# Reshaping an antibody Fv against steroid delta-isomerase

A tryptophan in a loop was the landmark of this site on steroid delta-isomerase from Burkholderiaceae. Another part of the site was strongly charged, with a glutamate lying between two arginines. Nothing here was measured: the structures were computed, and every verdict on binding came from a prediction of the interface.

Target sequence: MPQGPDSAAMKATLLAYVERFNAGDAEGVAALYADDATVEDPVGTQPIVGKPAILAFYQHATALGARLEVVAPPRGSHGNAAALTFAVHARLEGRPARIDVTDIMTFGDDGKIRSMRAHWGPDDVHFV

Starting Fv: VH: QVQLVQSGAEVKKPGASVKVSCKAFGYTFTDDIIHWVRQAPGQGLEWVGWIDPEDGETRYAQKFQGRVTMTRDTSISTAYMELSRLRSDDTAVYYCARSDVEEDEKSQSWGQGTMVTVSS VL: DIQMTQSPSSVSASVGDRVTIACQASQYIYFFVNWYQQRPGKAPQLLIYKASSLASGVPSRFSGSGSGTDFTLTINSLQPEDFATYYCQQAYGDTSTFGGGTKLEIK

Structure prediction before any mutation:
């Protein structure tokens, strides 16, 4: 049977993800991931594999000055997965924009993120 | 209906400056970002930068940092691009452009272009 | 700045052919790529935005695909008016960059 951290611990990791991202702490975000973790962002694209590539991904995202706003309380589960629903505030083509996202993360027994799948499509991108 | 009308052709000497204007018609000038793009004869498109007419905020391509200044005058719905310390390789057509994004459709309006020739 | 590497630099094709043009970004840009057509002496015209969405009035023989770093423009059943130069543009974040262009010539 797969095991993971308890539901509250997974939620805490999701909130730490937001706080570290908004602080520009790409190394801190990457540290939440397992060494062989994957990031699929958005879902339907080629996954980013392994911590070095994940670090590079977050270094770029945080350098652009995007800000995450949690719009619903994180959700845990009876298993090894948790969900975070948030808005990304960024500039796209110079214009302020909002992207509505739900991340589904899975966790290993060590409490590290094993996979992150970000759910957003072209219709979830809004210019403000 | 939307139209961007640019100032006329310019001939400049190396070391001079040029200021190209772009007057907007048919929409609310402060609603959309104005991009500047240039194209040297026989060459590809090169993004120069953008200005947000609402607050005057700008971003420039790294290549132009320190030589380009984009401004606007909202009272006459006009954007400006000034390029200083001109060199012969700044010879190009300079375009202004805006994107109109409404309800899942996107269109763009481009100015007619302004030829800037830099020669000694 | 994000670099956009466009290939090929030129291609010869006949009316009715299918042509594919590629762009590669120097970093991950999701699907924020535009494609442009430019005829000689004219301003560029937007064909595709967000990698795969057709701009207003663009014929359905044009299509775009890709995400992340690798993107393609496909023209099915070339028409005489399609012989032009094509550019990709990254539209991610605060800045923008064009690819080097692909000149599509009649064979």
């Amino acid at each position: 049977m797969p095991q993971g951290p308890d539901s509250a611990a997974m939620k805490a990791t999701l909130l730490a993800y937001v706080e570290r991202f908004n602080a520009g702490d790409a190394e801190g975000v990457a540290a939440l991931y397992a060494d062989d973790a994957t990031v699929e962002d958005p879902v339907g694209t080629q996954p980013i594999v392994g911590k070095p590539a994940i670090l590079a991904f977050y270094q770029h995202a945080t350098a652009l000055g995007a800000r995450l706003e949690v719009v619903a309380p994180p959700r845990g589960s009876h298993g090894n997965a948790a969900a975070l629903t948030f808005a990304v505030h960024a500039r796209l083509e110079g214009r302020p924009a909002r992207i509505d996202v739900t991340d589904i993360m899975t966790f290993g027994d060590d409490g590290k993120i094993r996979s992150m799948r970000a759910h957003w499509g072209p219709d979830d991108v809004h210019f403000v | 209906q939307v139209q961007l009308v640019q100032s006329g052709a310019e001939v400049k000497k190396p070391g001079a400056s040029v200021k190209v204007s772009c007057k907007a018609f048919g929409y609310t000038f402060t609603d959309d970002i104005i991009h500047w793009v240039r194209q040297a004869p026989g060459q590809g498109l090169e993004w120069v930068g953008w200005i947000d007419p609402e607050d005057g905020e700008t971003r420039y391509a790294q290549k132009f940092q320190g030589r380009v200044t984009m401004t606007r005058d909202t009272s006459i719905s006009t954007a400006y691009m000034e390029l200083s310390r001109l060199r012969s390789d700044d010879t190009a057509v300079y375009y202004c452009a805006r994107s109109d994004v409404e309800e899942d459709e996107k269109s763009q309006s481009w100015g007619q272009g302004t030829m800037v020739t830099v020669s000694s | 700045d994000i670099q956009m590497t466009q290939s090929p630099s030129s291609v010869s094709a006949s009316v009715g052919d299918r042509v594919t043009i590629a762009c590669q970004a120097s970093q991950y840009i999701y699907f924020f790529v535009n494609w442009y057509q430019q005829r000689p002496g004219k301003a560029p015209q937007l064909l595709i935005y967000k990698a795969s969405s057709l701009a207003s009035g663009v014929p359905s023989r044009f299509s775009g695909s890709g995400s992340g770093t690798d993107f393609t423009l496909t023209i099915n059943s070339l028409q005489p008016e399609d012989f032009a130069t094509y550019y990709c543009q990254q539209a991610y974040g605060d800045t923008s960059t064009f690819g080097g262009g692909t000149k599509l010539e009649i064979k």

Binder residues are marked HC for the heavy chain or LC for the light chain, and are numbered sequentially along each rather than by an antibody scheme. Unmarked residues belong to the target.

In the starting model, LC Tyr30, LC Phe31 and LC Phe32 of CDR-L1 gathered around that tryptophan, Trp120. The heavy chain and CDR-L3 shared the charged stretch from Arg91 to Arg95. A script chose the swaps, and each mutant was built on the running best and compared with it.

## HC p.Lys106Arg and LC p.Tyr30Phe

HC p.Lys106Arg with LC p.Tyr30Phe was predicted to be helpful, and this mutant became the running best. In CDR-H3, arginine kept the lysine's salt bridge to Glu93. In CDR-L1, phenylalanine lay against Asp41, Pro42, Phe57 and Trp120 as tyrosine had, so the hydroxyl appeared dispensable. Elsewhere, HC Val101 reached Arg95 and LC Lys50 gained a hydrogen bond to the Pro122 backbone. Either swap could have been responsible.

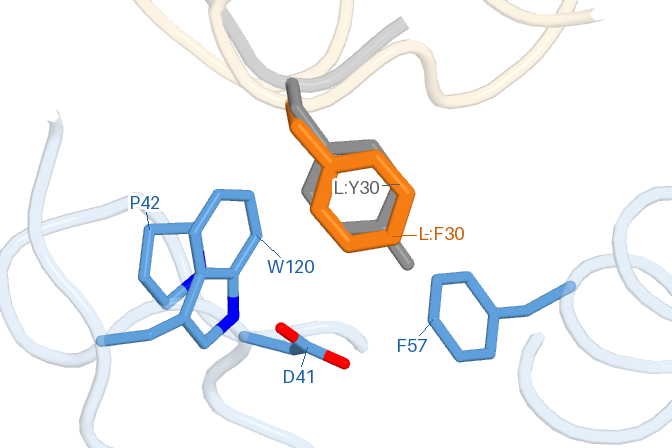
LC p.Tyr30Phe is shown with the old side chain in gray, the new in orange, and target Asp41, Pro42, Phe57 and Trp120 in blue. Dashes in these pictures mark polar contacts in a single prediction; the text follows the consensus of the predictions, so the two can differ.

## HC p.Asp32Thr and LC p.Tyr92His

Combining HC p.Asp32Thr and LC p.Tyr92His was predicted to be very harmful, and neither was kept. HC Asp32 in CDR-H1 had formed a salt bridge with Arg95, while LC Tyr92 in CDR-L3 had covered Leu64 and Leu92. The mutant could not be placed reliably on the target, so lost charge pairing and weaker hydrophobic packing were only plausible explanations.

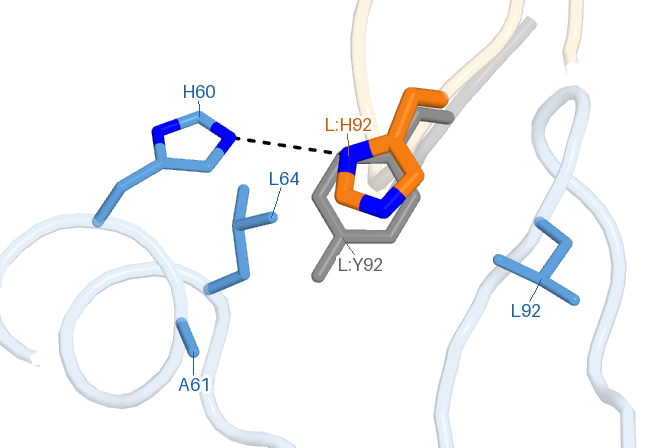
LC p.Tyr92His is shown with target His60, Ala61, Leu64 and Leu92.

## LC p.Gln27Asn and LC p.Phe31Trp

The CDR-L1 swaps LC p.Gln27Asn and LC p.Phe31Trp were predicted to do severe harm and were dropped. The glutamine had hydrogen-bonded to His60, and the phenylalanine had rested on Pro42, Trp120 and Pro122. A shorter amide might have fallen short, or an indole might have been too bulky, but no trustworthy pose emerged to test either idea.

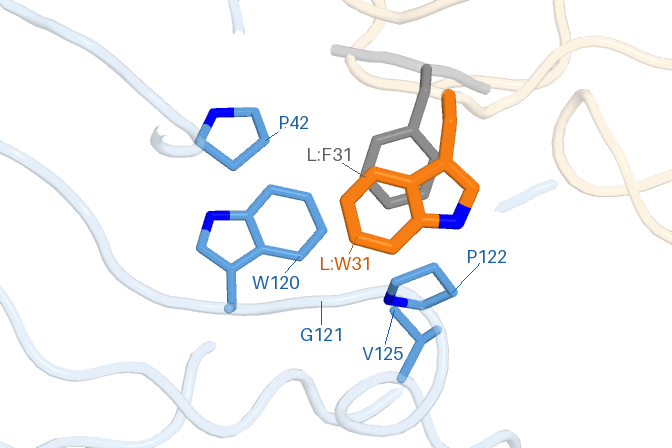
LC p.Phe31Trp appears beside target Pro42, Trp120, Gly121, Pro122 and Val125.

## HC p.Trp50Leu and LC p.Phe30Trp

The pairing of HC p.Trp50Leu with LC p.Phe30Trp was predicted to be harmful, leaving the running best unchanged. In CDR-H2, tryptophan had leaned on Arg91 and Gly94, whereas leucine only grazed Gly94. LC Trp30 retained the phenylalanine's partners and added hydrogen bonds to the side chain and backbone of Asp41. Perhaps the lost heavy-chain packing outweighed these, or the larger ring carried a cost of its own.

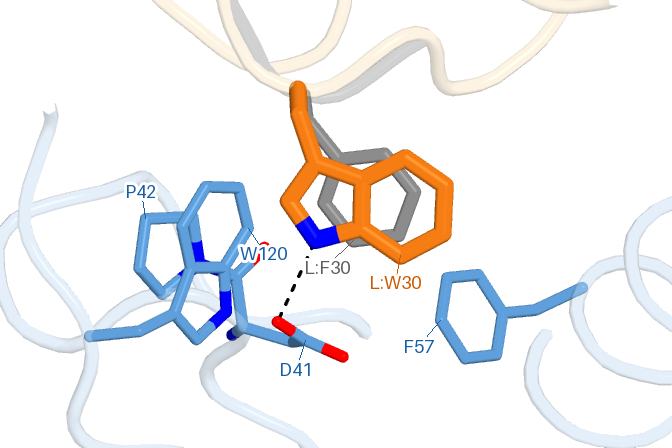
LC p.Phe30Trp is drawn among target Asp41, Pro42, Phe57 and Trp120.

## HC p.Ile33Leu and LC p.Ser96Thr

Together, HC p.Ile33Leu and LC p.Ser96Thr were predicted to be helpful, and both were carried forward. The CDR-H1 leucine met Gly94 and Arg95, just as isoleucine had. Neither serine nor threonine at the CDR-L3 position touched the target consistently. The contacts did not explain the gain.

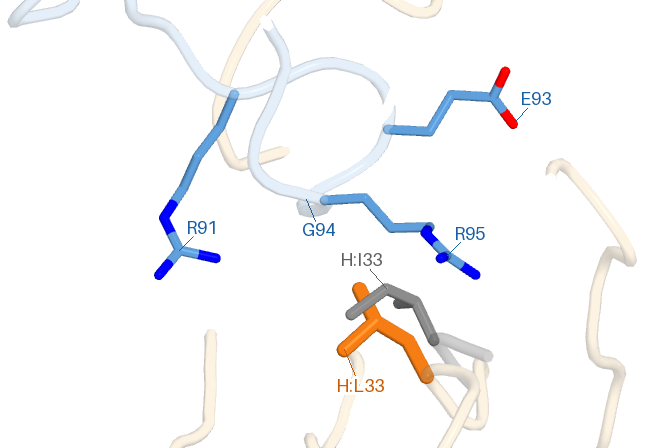
HC p.Ile33Leu is shown with target Arg91, Glu93, Gly94 and Arg95.

## HC p.Ser99Thr and LC p.Ala91Ser

HC p.Ser99Thr plus LC p.Ala91Ser was predicted to be harmless but essentially neutral, so the running best stood. The CDR-H3 swap gave up only a faint contact with Arg95. In CDR-L3, serine preserved alanine's packing and main-chain hydrogen bond with Glu93, as might be expected of another small residue.

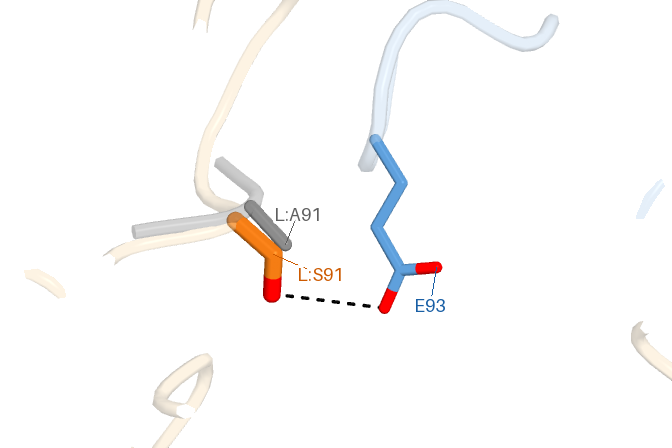
LC p.Ala91Ser appears next to target Glu93.

## HC p.Ser99Trp and LC p.Ser53Ile

A new running best came from HC p.Ser99Trp and LC p.Ser53Ile, a pair predicted to be helpful. The tryptophan lost serine's fleeting contact with Arg95 and found no stable target partner. In CDR-L2, isoleucine just brushed Pro122, where serine had made no lasting contact. Such marginal changes left the benefit unexplained.

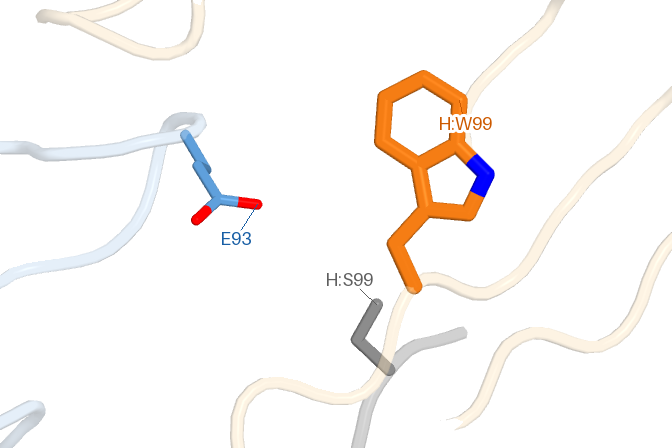
HC p.Ser99Trp is drawn with target Glu93.

## HC p.Asp31Pro and LC p.Phe30Ile

Introducing HC p.Asp31Pro and LC p.Phe30Ile was predicted to be strongly harmful, and the mutant was set aside. The CDR-H1 proline made a backbone hydrogen bond to Arg95, which aspartate had hardly reached. LC Ile30 held on to Pro42 and Trp120 but lost Asp41 and Phe57, suggesting that a branched aliphatic side chain could not span the patch as a ring did. The salt bridge from LC Asp94 to Arg91 also disappeared.

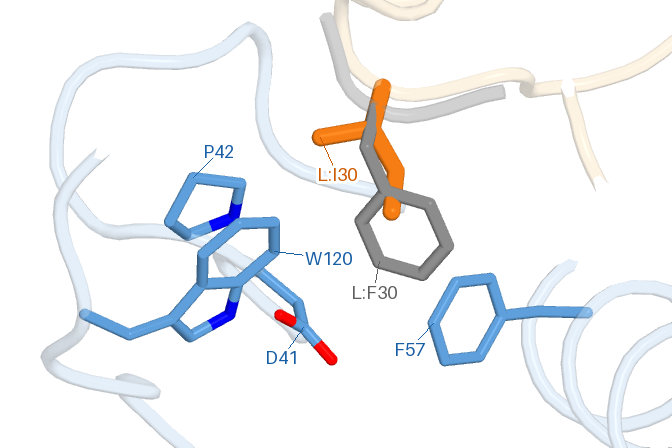
LC p.Phe30Ile is shown among target Asp41, Pro42, Phe57 and Trp120.

## HC p.Trp99Ile and HC p.Gln108Glu

In CDR-H3, HC p.Trp99Ile and HC p.Gln108Glu were jointly predicted to be helpful and entered the running best. Neither old residue had engaged the target steadily. Isoleucine now skimmed Glu93 and Arg95, while glutamate still had no regular partner there.

The larger change lay elsewhere in the loop: HC Asp104 took over from HC Glu103 in hydrogen-bonding to His126, and also bonded to the Phe127 backbone. In addition, HC Arg59 no longer sat close to the like-charged Arg91. The benefit may therefore have been indirect, through the way the loops settled.

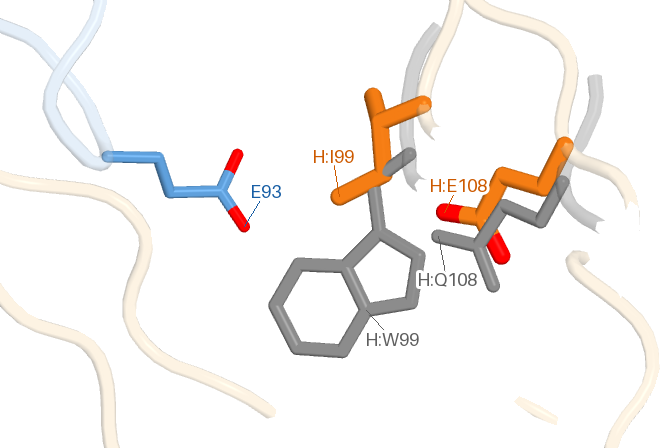
HC p.Trp99Ile and HC p.Gln108Glu appear with target Glu93.

## LC p.Tyr92Thr and LC p.Gly93Arg

The adjacent CDR-L3 swaps LC p.Tyr92Thr and LC p.Gly93Arg were predicted to be harmful and were not retained. Threonine gave up most of tyrosine's packing on Leu64 and Leu92. Glycine had made main-chain hydrogen bonds with Arg91, Glu93 and Gly94; arginine kept only the link to Glu93, although it reached His60 and Leu64. The new side-chain contacts apparently failed to repay those losses.

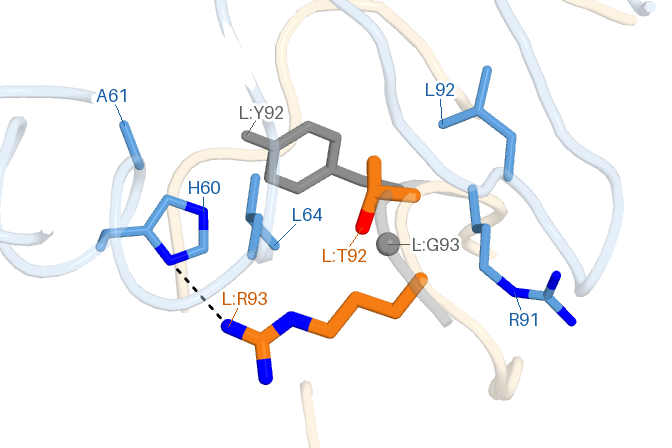
LC p.Gly93Arg and LC p.Tyr92Thr are shown with target His60, Ala61, Leu64, Arg91 and Leu92.

## HC p.Val101Met and LC p.Gly93Leu

For HC p.Val101Met with LC p.Gly93Leu, the predicted effect was harmful, and the running best stayed. The CDR-H3 methionine added Arg95 to valine's contact with Phe127, and the leucine reached Leu64. Yet the glycine's backbone bonds to Arg91 and Gly94 were again lost. Seeing this with both arginine and leucine suggested that glycine allowed the main chains to pair closely.

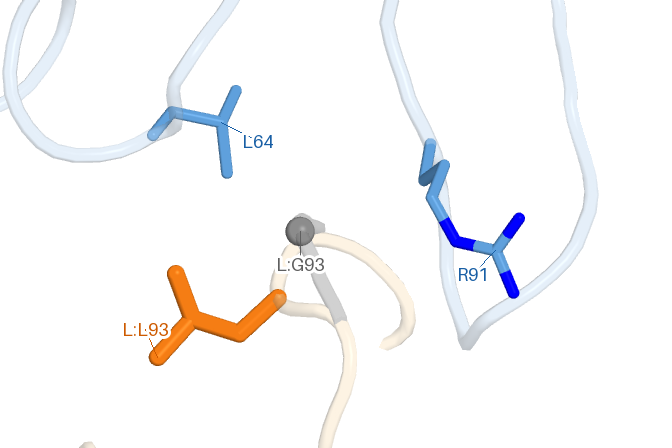
LC p.Gly93Leu is drawn beside target Leu64 and Arg91.

## LC p.Phe32Val and LC p.Ala91Arg

LC p.Phe32Val alongside LC p.Ala91Arg was predicted to be very harmful, so both were discarded. The phenylalanine had bridged Leu92, Trp120 and Val125, while valine met only Glu93. Arginine added a salt bridge to alanine's packing on Glu93, but HC Asp32 lost its bridge to Arg95 and HC Asp104 let go of His126. An extra ion pair seemed a poor exchange for these contacts and the hydrophobic cover.

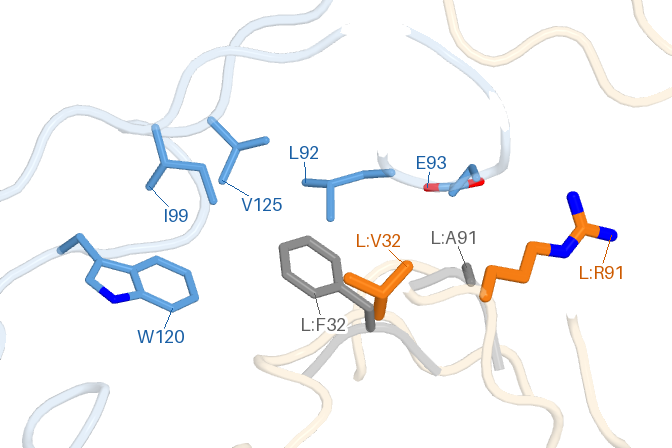
LC p.Phe32Val and LC p.Ala91Arg appear with target Leu92, Glu93, Ile99, Trp120 and Val125.

## HC p.Asp31Glu and LC p.Phe31Asp

With HC p.Asp31Glu and LC p.Phe31Asp, the prediction was one of severe harm, and the mutant went no further. The heavy-chain swap removed only a glancing contact with Arg95. LC Phe31 had covered Pro42, Trp120, Gly121 and Pro122, but aspartate scarcely reached Trp120 and Pro122. Placing a short, charged group over this nonpolar surface was the likelier cause, though HC Asp104 also lost His126 and Phe127.

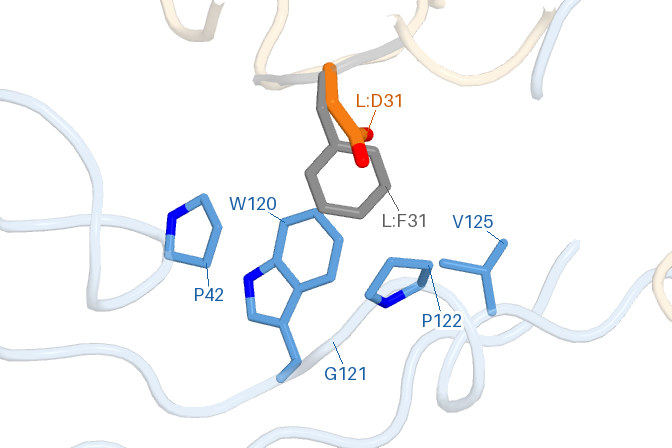
LC p.Phe31Asp is shown with target Pro42, Trp120, Gly121, Pro122 and Val125.

## LC p.Phe32Ile and LC p.Asp94Ser

Making LC p.Phe32Ile and LC p.Asp94Ser was predicted to be highly harmful, and neither survived. Isoleucine kept Leu92 but, like valine, missed Trp120 and Val125, so hydrophobicity alone seemed insufficient. In CDR-L3, serine forfeited aspartate's salt bridge to Arg91 and its backbone bond with Gly94. Either loss could have mattered, as could the renewed release of HC Asp104 from the target.

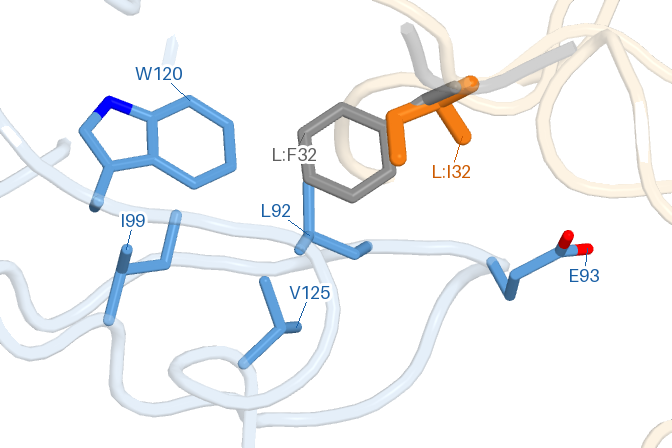
LC p.Phe32Ile is drawn among target Leu92, Glu93, Ile99, Trp120 and Val125.

## LC p.Tyr28Phe and LC p.Thr96His

The combination of LC p.Tyr28Phe and LC p.Thr96His was predicted to be very harmful and was rejected. In CDR-L1, phenylalanine still lay on Asp41, Ile48 and Phe57, but tyrosine's hydrogen bonds to Thr45 and the Asp41 backbone were gone. Histidine pressed against Glu93, which threonine had only brushed, and LC Gln89 lost its hydrogen bond to that glutamate. Both the missing hydroxyl and crowding at Glu93 were credible causes.

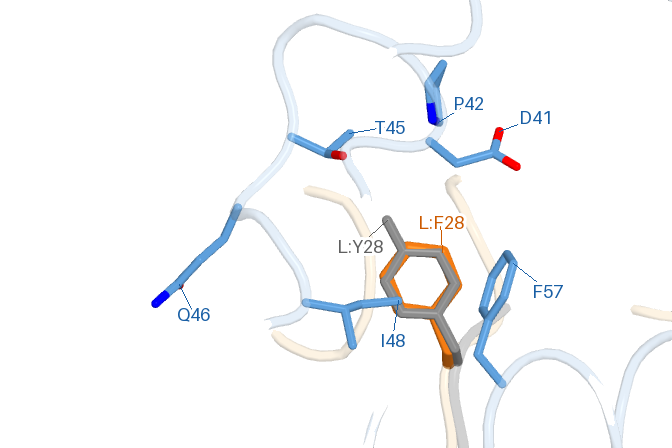
LC p.Tyr28Phe appears with target Asp41, Pro42, Thr45, Gln46, Ile48 and Phe57.

## HC p.His35Asn and HC p.Trp50Gln

HC p.His35Asn and HC p.Trp50Gln were predicted to be harmless, changing too little to displace the running best. The CDR-H1 asparagine lost histidine's slight contact with Glu93. Glutamine traded tryptophan's packing on Gly94 for a hydrogen bond to the Glu93 backbone, which the earlier leucine side chain could not have offered. That may have offset other losses, including the salt bridge from HC Glu57 to Arg91.

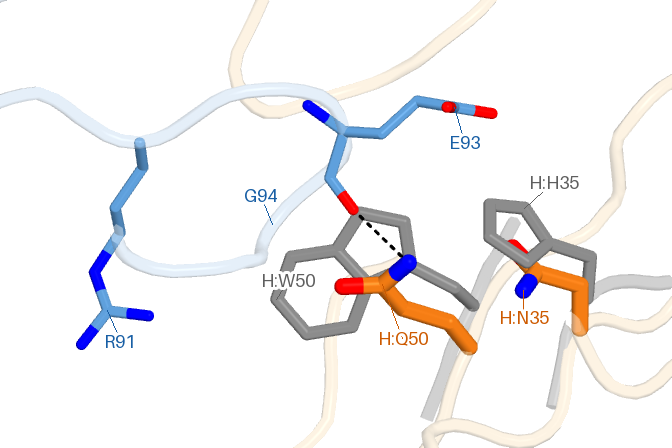
HC p.Trp50Gln and HC p.His35Asn are shown with target Arg91, Glu93 and Gly94.

## LC p.Phe30Val and LC p.Phe31Asp

Taken together, LC p.Phe30Val and LC p.Phe31Asp were predicted to be severely harmful and were not adopted. Valine touched Trp120 and Pro122 but abandoned Asp41, Pro42 and Phe57. Of the neighboring ring's broad packing, aspartate retained only a trace at Pro122. HC Asp32 and HC Leu33 also lost their hold on Arg95, suggesting that removing the rings had shifted the whole Fv.

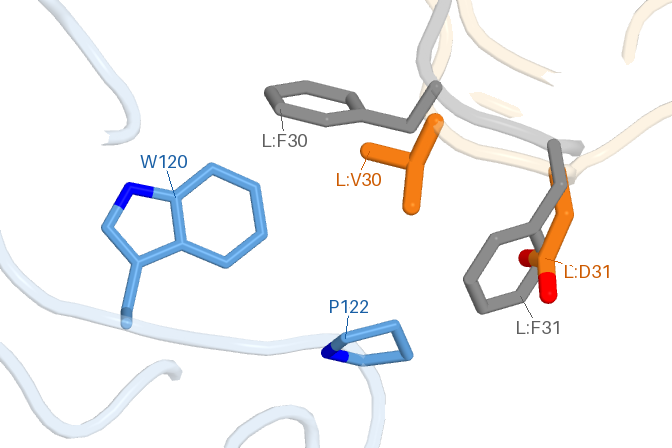
LC p.Phe30Val and LC p.Phe31Asp are drawn with target Trp120 and Pro122, with the old binder overlaid on the new pose.

## The resulting design

The overall best was the mutant that introduced HC p.Trp99Ile and HC p.Gln108Glu. Relative to the start, it carried HC p.Ile33Leu, HC p.Ser99Ile, HC p.Lys106Arg, HC p.Gln108Glu, LC p.Tyr30Phe, LC p.Ser53Ile and LC p.Ser96Thr. Its interface was modelled with confidence and was predicted to be far better than the starting one.

Final Fv: VH: QVQLVQSGAEVKKPGASVKVSCKAFGYTFTDDLIHWVRQAPGQGLEWVGWIDPEDGETRYAQKFQGRVTMTRDTSISTAYMELSRLRSDDTAVYYCARIDVEEDERSESWGQGTMVTVSS VL: DIQMTQSPSSVSASVGDRVTIACQASQYIFFFVNWYQQRPGKAPQLLIYKASILASGVPSRFSGSGSGTDFTLTINSLQPEDFATYYCQQAYGDTTTFGGGTKLEIK

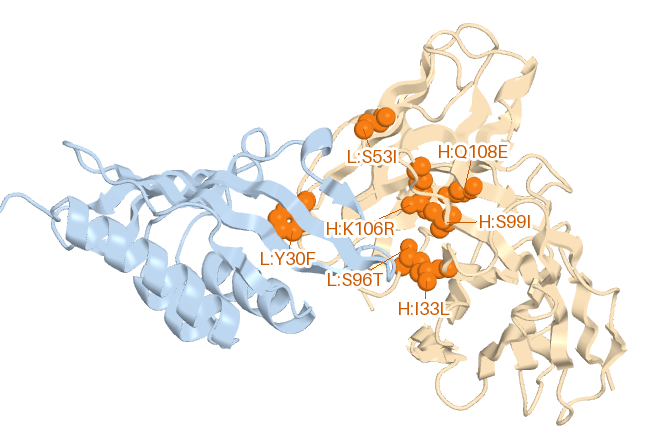
The whole final complex is shown with the target in pale blue, the binder in pale orange, and side chains that differ from the start as orange spheres.

## What the target wanted from a binder

Because the swaps came in pairs, preferences at single positions remained inferences. Around Trp120, the predictions favored an aromatic CDR-L1: LC Phe30 reaching across to Phe57, LC Phe31 over Pro42 and Pro122, and LC Phe32 against Leu92 and Val125. Beside them, they favored LC Tyr28, which combined ring packing with hydrogen bonds to Asp41 and Thr45.

Along the charged stretch, they favored complementary charges, with LC Asp94 facing Arg91, HC Arg106 facing Glu93 and HC Asp32 facing Arg95. CDR-L3 fared best with a small residue at LC position 91, LC Tyr92 on the target's leucines, and LC Gly93 for backbone pairing. HC Val101 and HC Asp104 extended the interface to Phe127 and His126, while HC positions 35, 50 and 99 allowed some variety.

The predictions argued against aliphatic or charged replacements for the CDR-L1 rings, enlarging those phenylalanines to tryptophan where that was tried, adding bulk at LC Gly93, and removing HC Asp32 or LC Asp94. They favored preserving the rings, ion pairs and paired backbone, while making conservative swaps within the interface and bolder ones at its edge.